Designing a minibinder against a NUDIX hydrolase

The site on this Actinomycetes NUDIX hydrolase mixes aromatic rings, charged side chains and exposed backbone across loops and strands. A helical, 84-residue binder must cover the greasy parts while finding partners for the polar groups it buries. The structures and binding effects described here are computed estimates that await experimental testing.

Target sequence: MKDWTFCPRCGARTRLAGDGEDTHVECPACGFTKYDNPLPTTVGLVLDGDRILLLRRAHEPKKGCWDTVGGFLSGTETAEENLVREGLEEIGCELRDLRFTGSYSSVYGDTGPATIAFAFTCALPPDTEIVLSEENSEYAWFPLGERPPLAFVDGEAAAAALTSRTGSA

Starting binder sequence: DERIEAAAKLIRKAADYLLKKYKFYDVQFYYQAISILLERAEKATSEDEKKDLVERAFEALEEFAEYVGDKGMIELLDLFRRLR

Predicted structure:
Amino acid sequence: MKDWTFCPRCGARTRLAGDGEDTHVECPACGFTKYDNPLPTTVGLVLDGDRILLLRRAHEPKKGCWDTVGGFLSGTETAEENLVREGLEEIGCELRDLRFTGSYSSVYGDTGPATIAFAFTCALPPDTEIVLSEENSEYAWFPLGERPPLAFVDGEAAAAALTSRTGSA
Amino acid sequence: DERIEAAAKLIRKAADYLLKKYKFYDVQFYYQAISILLERAEKATSEDEKKDLVERAFEALEEFAEYVGDKGMIELLDLFRRLR
């Protein structure tokens, strides 16, 4: 459980309650309650043949490490809607052919929130020009089996699952 | 006193920085807790109470920085705590 020591509604000290998966903080003064739910994210495995598109992170956490397209869900979007939005934001491209490949748990950065990633393989439209946002400093295509280490364990696990399945036809 | 007021201002600026930089839904809870503690500190009639509330706001800021994983802010806050 991450530290949520002070109540966002009244400023009183919270307390831990429940145990295991029921662990939560509650405010004895005003009744505020917060469970330690993982934050939902996407992992976009953008493929072209046996190559994967990776982006180099420009900001913390994991600045300078290689990452997949993707990000945190917000509002009422589905994971598919999120990944399409993240593609437009991060690389200026409409991702296509999304295919769900699994879900993976992780921690954002070294000390950040627990996350649950929904992973998809996907493709770029033909003749796509990649235009990076400020969130990433560079991009490159790597052989899937010879890719650099990825920033987060969920992206790594998702990509690793493909190497046993993307061998010779 | 002047040190307490200066600390409160720095805590507010640091919280504003983290809120602008990080786009997680629940970072608002850290920011709101810090904001309420600093507001209560402004209204406190006792210097001991004001000092305690500012210290609590600093503790909440440390939790915020850890949550978002901002290594530069974590190191800065750790140095501040060691030097005080």

All substitutions are in the binder, and each round builds on the best design so far.

Round 1. How is binding changed by phenylalanine in place of Tyr30, methionine in place of Ile36, lysine in place of Arg40 and valine in place of Ala60?

Result: Predicted binding erodes, and the substitutions are dropped. In helix 2, Phe30 lacks the hydroxyl for a hydrogen bond to the target's Asp3 backbone, Met36 loses contact with target Arg9, and Lys40 preserves a bond to the target's Cys10 backbone. Val60 in helix 3 rests against target Phe6. The missing hydrogen bond may matter, but it is not tested alone.

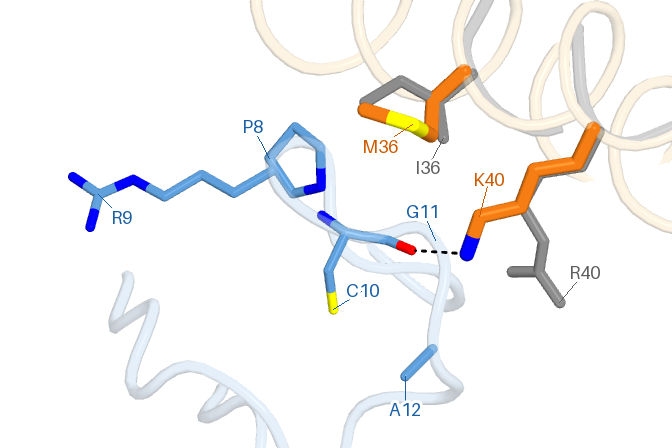
Methionine in place of Ile36 and lysine in place of Arg40 near target Arg9 and Cys10, with old side chains gray, new ones orange and target residues blue. The close-ups each come from a single predicted structure, whose polar contacts are dashed; the description keeps to bonds found in a majority of the models.

Round 2. Is binding tighter or looser with histidine in place of Tyr30, alanine in place of Ile36, tyrosine in place of Arg56 and arginine in place of Ala60?

Result: Far looser, by prediction, so the starting design stays. No reliable binding arrangement emerges. Alanine may be too short to cover target Arg9 and Cys10, or Arg60 may crowd target Phe6, but neither idea can be checked.

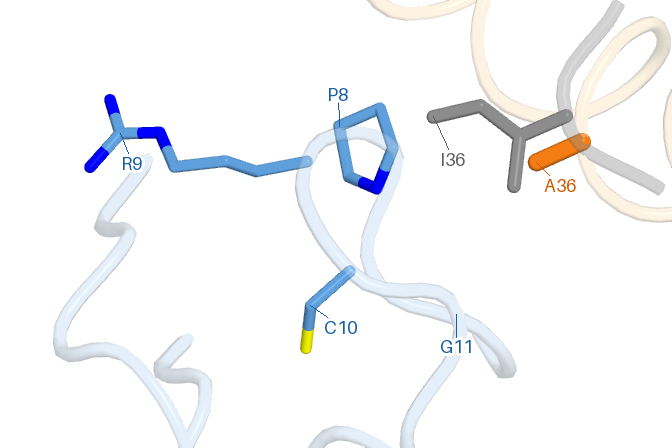
Alanine in place of Ile36, with target Pro8, Arg9, Cys10 and Gly11.

Round 3. Is affinity likely to rise or fall with glutamate in place of Tyr22, tyrosine in place of both Phe29 and Ala33, and leucine in place of Gly69?

Result: It is predicted to fall sharply, and nothing is kept. The model cannot place this variant with confidence. Loop residues 22 and 69 only grazed the target, whereas Phe29 and Ala33 in helix 2 lay against target Trp4 and Phe6, respectively. Extra bulk there may not fit.

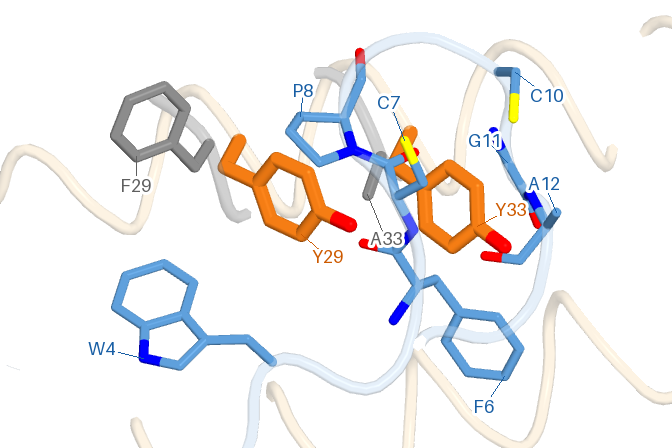
Tyrosine in place of Phe29 and Ala33, overlaid on the earlier design's pose near target Trp4, Phe6 and Pro8.

Round 4. Are glutamate in place of Phe29 and methionine in place of Glu59 a help, a hindrance or neither?

Result: Neither, in the prediction, and the pair is left behind. Glu29 still touches target Trp4, Pro8 and Phe32 and forms a salt bridge with target Lys34. Met59 in helix 3 stays against target Phe6 but gives up a salt bridge to target Arg13. Gains and losses may cancel.

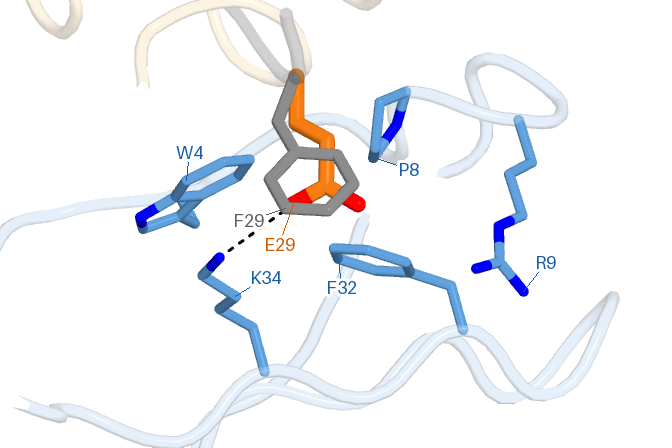
Glutamate in place of Phe29, with target Trp4, Pro8, Phe32 and Lys34.

Round 5. What happens to binding with lysine in place of Tyr30, histidine in place of Arg56 and arginine in place of Glu66?

Result: Predicted binding improves, making this the best design so far. Lys30 retains the hydrogen bond to the target's Asp3 backbone and the contact with its Trp4. In helix 3, His56 stays on target Phe6 without putting a full positive charge beside target Arg13, and Arg66 adds a salt bridge to target Asp3. Better charge matching is a plausible reason, though the three share the credit.

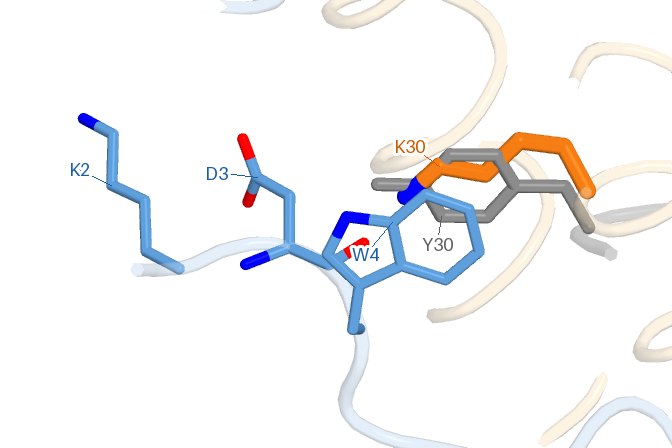
Lysine in place of Tyr30, with target Lys2, Asp3 and Trp4.

Round 6. Does valine in place of Ile36 tighten or loosen binding?

Result: The modelled binding is about the same, so Ile36 stays. Valine maintains contact with target Cys10 and also touches target Arg9. Either branched hydrophobic side chain appears adequate for this loop.

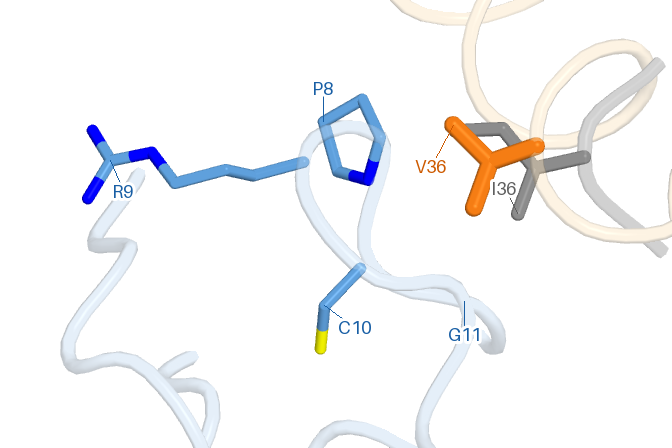
Valine in place of Ile36, beside target Arg9 and Cys10.

Round 7. Is affinity gained or lost with glutamate in place of Leu37, isoleucine in place of Glu59 and glutamine in place of Lys71?

Result: Predicted affinity holds, and the set is not adopted. Glu37 in helix 2 touches target Phe6 and Gly11 as leucine did, Ile59 remains against Phe6, and Gln71 in helix 4 reaches target Glu60. The binder's Arg40 loses its bond to the target's Cys10 backbone. Opposing effects could be hidden here.

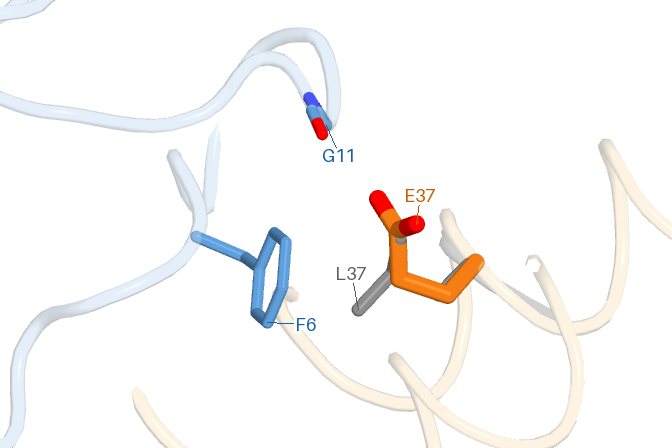
Glutamate in place of Leu37, with target Phe6 and Gly11.

Round 8. What is the verdict on alanine in place of both Val27 and Tyr67, lysine in place of Arg40 and asparagine in place of Asp70?

Result: A predicted help, and all four carry forward. Trimming Tyr67 in helix 3 gives up packing against target Trp4 and Pro113, while the binder's Tyr22 gains a hydrogen bond to the target's Glu60 backbone. Lys40 still bonds to the target's Cys10 backbone, and position 27 has no lasting contact. Loop residue Asn70 removes a negative charge near Glu60. The binder may sit better, but no single cause is established.

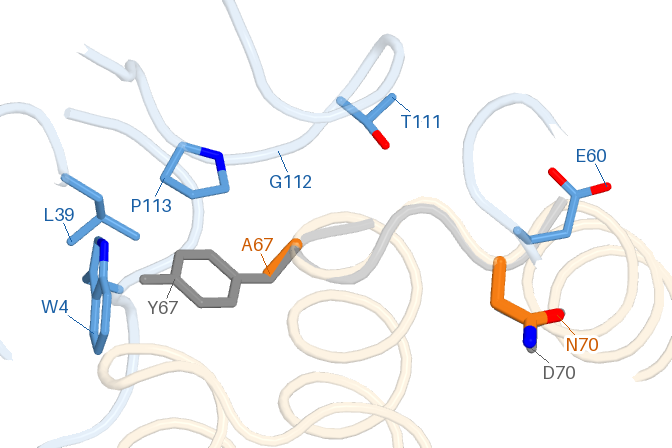
Alanine in place of Tyr67 and asparagine in place of Asp70, with target Trp4, Glu60, Thr111 and Pro113.

Round 9. How do serine in place of Asp1 and isoleucine in place of Lys21 affect binding?

Result: They boost predicted binding, and both are kept. Ile21 in helix 1 lies against target His59, which lysine only brushed. Position 1 has no persistent target contact, so hydrophobic cover for the histidine ring is the likelier explanation, though it is not isolated.

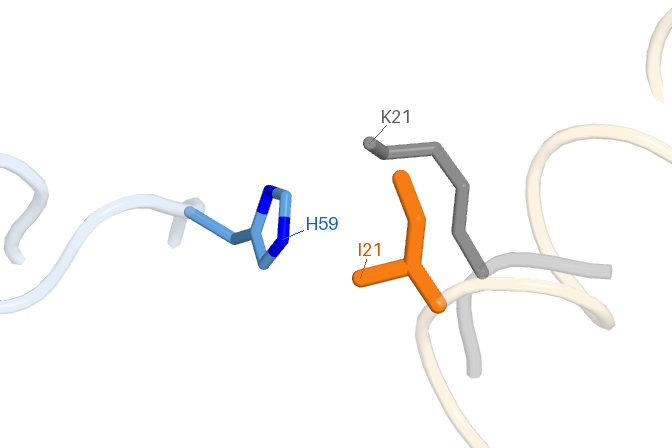
Isoleucine in place of Lys21, beside target His59.

Round 10. Is the hold tighter or looser with leucine in place of Phe24, glutamate in place of Phe29, glycine in place of Ala67 and threonine in place of Ile74?

Result: Much looser in the model, so the set is discarded. Loop residue Leu24 still touches target Phe72 and Tyr108 but loses target Leu39 and Pro113. Glu29 trades contact with target Phe32 for a salt bridge to target Lys34. Gly67 and Thr74 offer little contact and may weaken their helices. Since Glu29 was tolerated in round 4, it cannot simply take the blame.

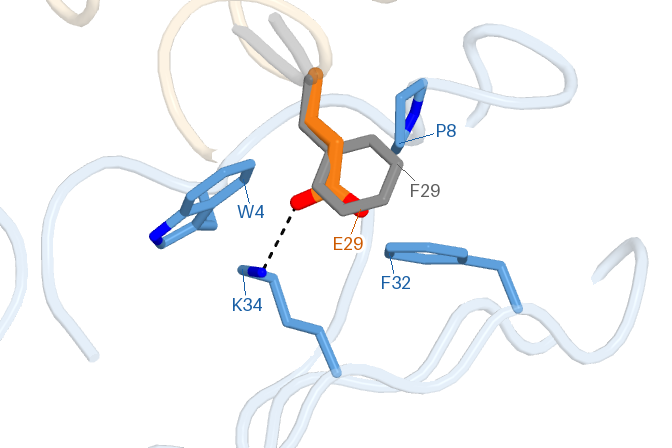
Glutamate in place of Phe29, with target Trp4, Pro8, Phe32 and Lys34.

Round 11. Which way does affinity move with glutamine in place of Ile21, phenylalanine in place of Tyr25, serine in place of Phe29 and lysine in place of Glu59?

Result: It is expected to drop, and the variant is set aside. Gln21 hydrogen-bonds to target His59, but Phe25 in helix 2 loses tyrosine's bond to the target's Gly75 backbone. Little Ser29 no longer reaches target Phe32 or Lys34, and Lys59 touches target Thr5 and Phe6. The losses may outweigh the new contacts.

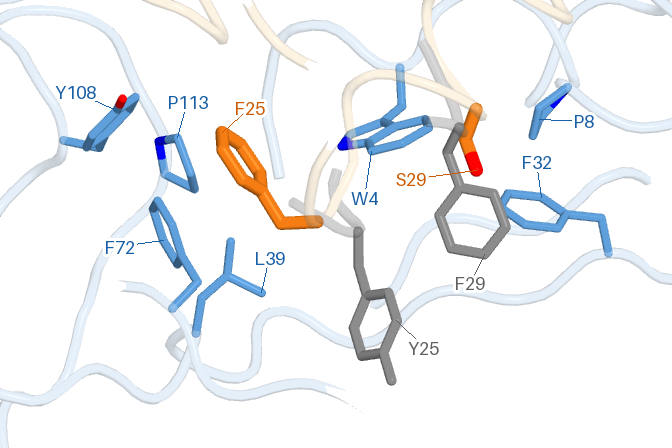
Serine in place of Phe29 and phenylalanine in place of Tyr25, with target Trp4, Pro8, Leu39 and Phe72.

Round 12. Does aspartate in place of Glu63 help or hinder?

Result: It hinders predicted binding, so Glu63 stays. Both acids at this helix 3 position hydrogen-bond to the side chain and backbone of target Thr5, and both lie near the like-charged target Asp3. These contacts do not explain the difference, although aspartate is shorter and generally less suited to helices.

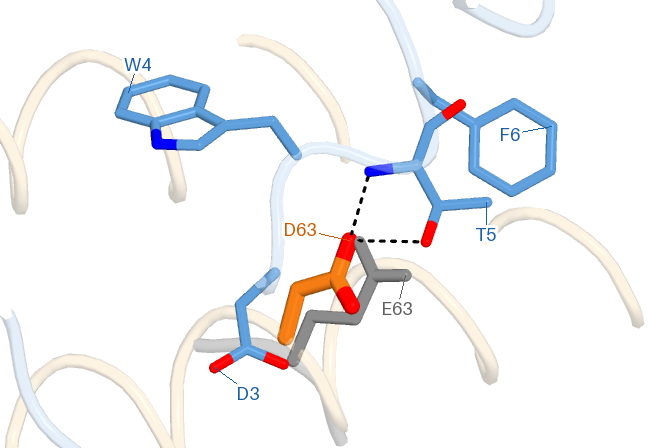
Aspartate in place of Glu63, with target Asp3, Trp4, Thr5 and Phe6.

Round 13. What does arginine in place of Glu63 do to binding?

Result: It severely erodes computed binding and is rejected. Arginine removes the like-charge pairing with target Asp3 and bonds to the target's Lys2 backbone. However, both hydrogen bonds to target Thr5 vanish, as does the salt bridge from the binder's Arg66 to Asp3. That network seems worth more than relief from repulsion.

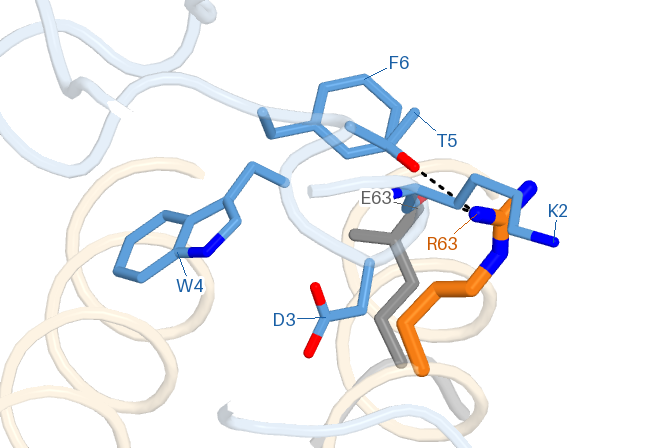
Arginine in place of Glu63, with target Lys2, Asp3 and Thr5.

Round 14. Do histidine in place of Ala33 and leucine in place of His56 make binding tighter or looser?

Result: Far looser, as modelled, and neither is retained. No dependable complex is predicted. Ala33 had nestled against target Phe6 and Pro8, and His56 against Phe6. Together with round 3, this suggests little room for a ring at position 33, though both rounds include other substitutions.

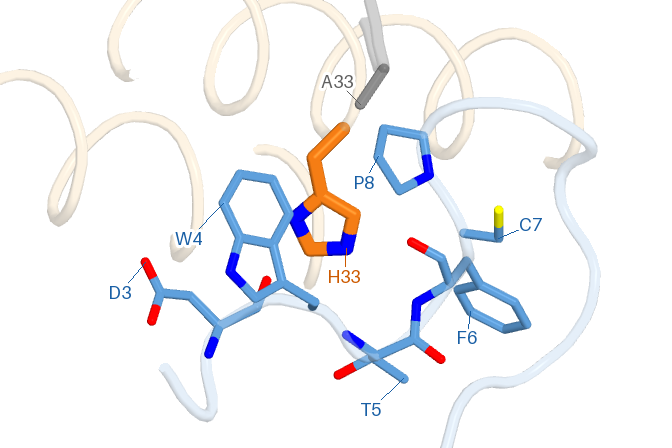
Histidine in place of Ala33, near target Phe6 and Pro8.

Round 15. Is affinity likely to grow or shrink with proline in place of Lys30 and isoleucine in place of Leu37?

Result: A large loss is predicted, so the pair is dropped. Ile37 preserves contact with target Phe6 and Gly11. Pro30 still touches target Trp4 but cannot donate a hydrogen bond to the target's Asp3 backbone, and it may distort helix 2. The binder's Arg66 also loses its salt bridge. Proline is the stronger suspect.

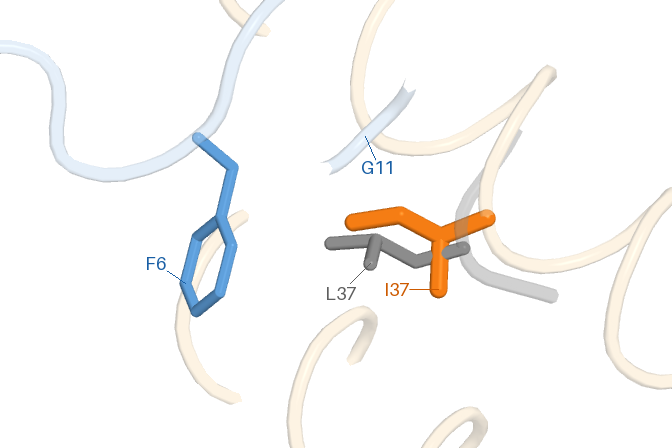
Isoleucine in place of Leu37, with target Phe6 and Gly11.

Round 16. Is isoleucine in place of Glu59 a help, a hindrance or neither?

Result: A help to predicted binding, and it is kept. Both side chains lie against target Phe6, and a hydrocarbon probably suits that ring better than a carboxylate. The nonpolar substitutions here in rounds 4 and 7 brought no net gain, perhaps because their companions or the earlier designs masked it.

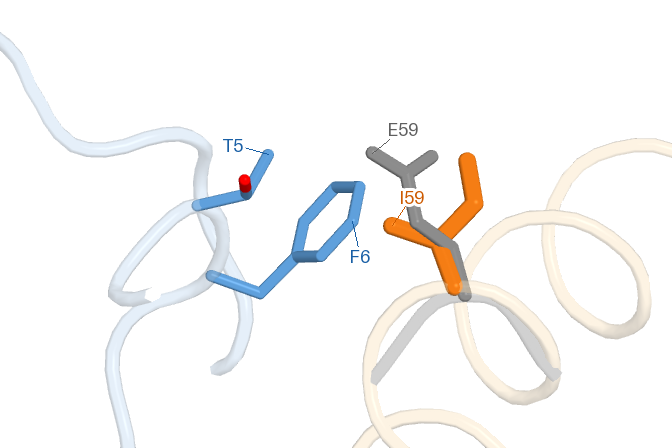
Isoleucine in place of Glu59, with target Thr5 and Phe6.

The round 16 design is the best overall, with a confidently modelled interface and far better predicted binding than the start. It combines the substitutions of rounds 5, 8, 9 and 16.

Final binder sequence: SERIEAAAKLIRKAADYLLKIYKFYDAQFKYQAISILLEKAEKATSEDEKKDLVEHAFIALEEFARAVGNKGMIELLDLFRRLR

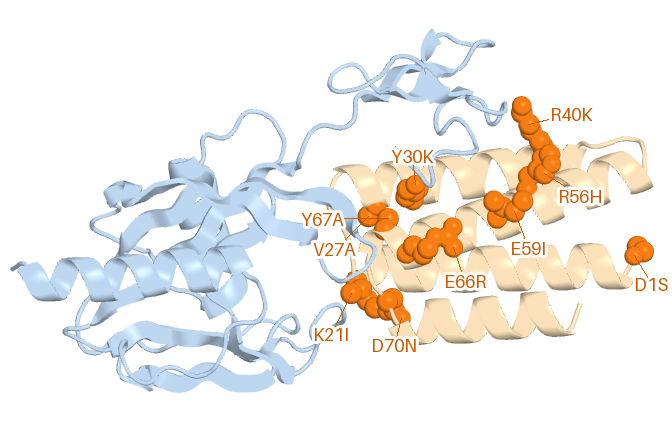
The final complex, with the target pale blue, the binder pale orange and side chains that differ from the start as orange spheres.

The predictions favor a binder whose helices 2 and 3 cover the target's N-terminal loop. Target Trp4 and Pro8 are met by Phe29, with a small Ala33 alongside. Target Phe6 takes Leu37, His56 and a hydrophobic Ile59, while isoleucine or valine at binder position 36 covers target Cys10. Farther along, Ile21 meets target His59, and Phe24 covers target Leu39, Phe72 and Tyr108.

The favored polar contacts use hydrogen-bond donors at binder positions 25, 30 and 40 for the target backbone at Gly75, Asp3 and Cys10. The binder's Asp26 and Arg66 pair with target Lys34 and Asp3, and position 63 prefers glutamate for target Thr5. The predictions argue against aspartate or arginine at 63 and, less directly, against rings at 33, proline at 30 and a smaller side chain at 24.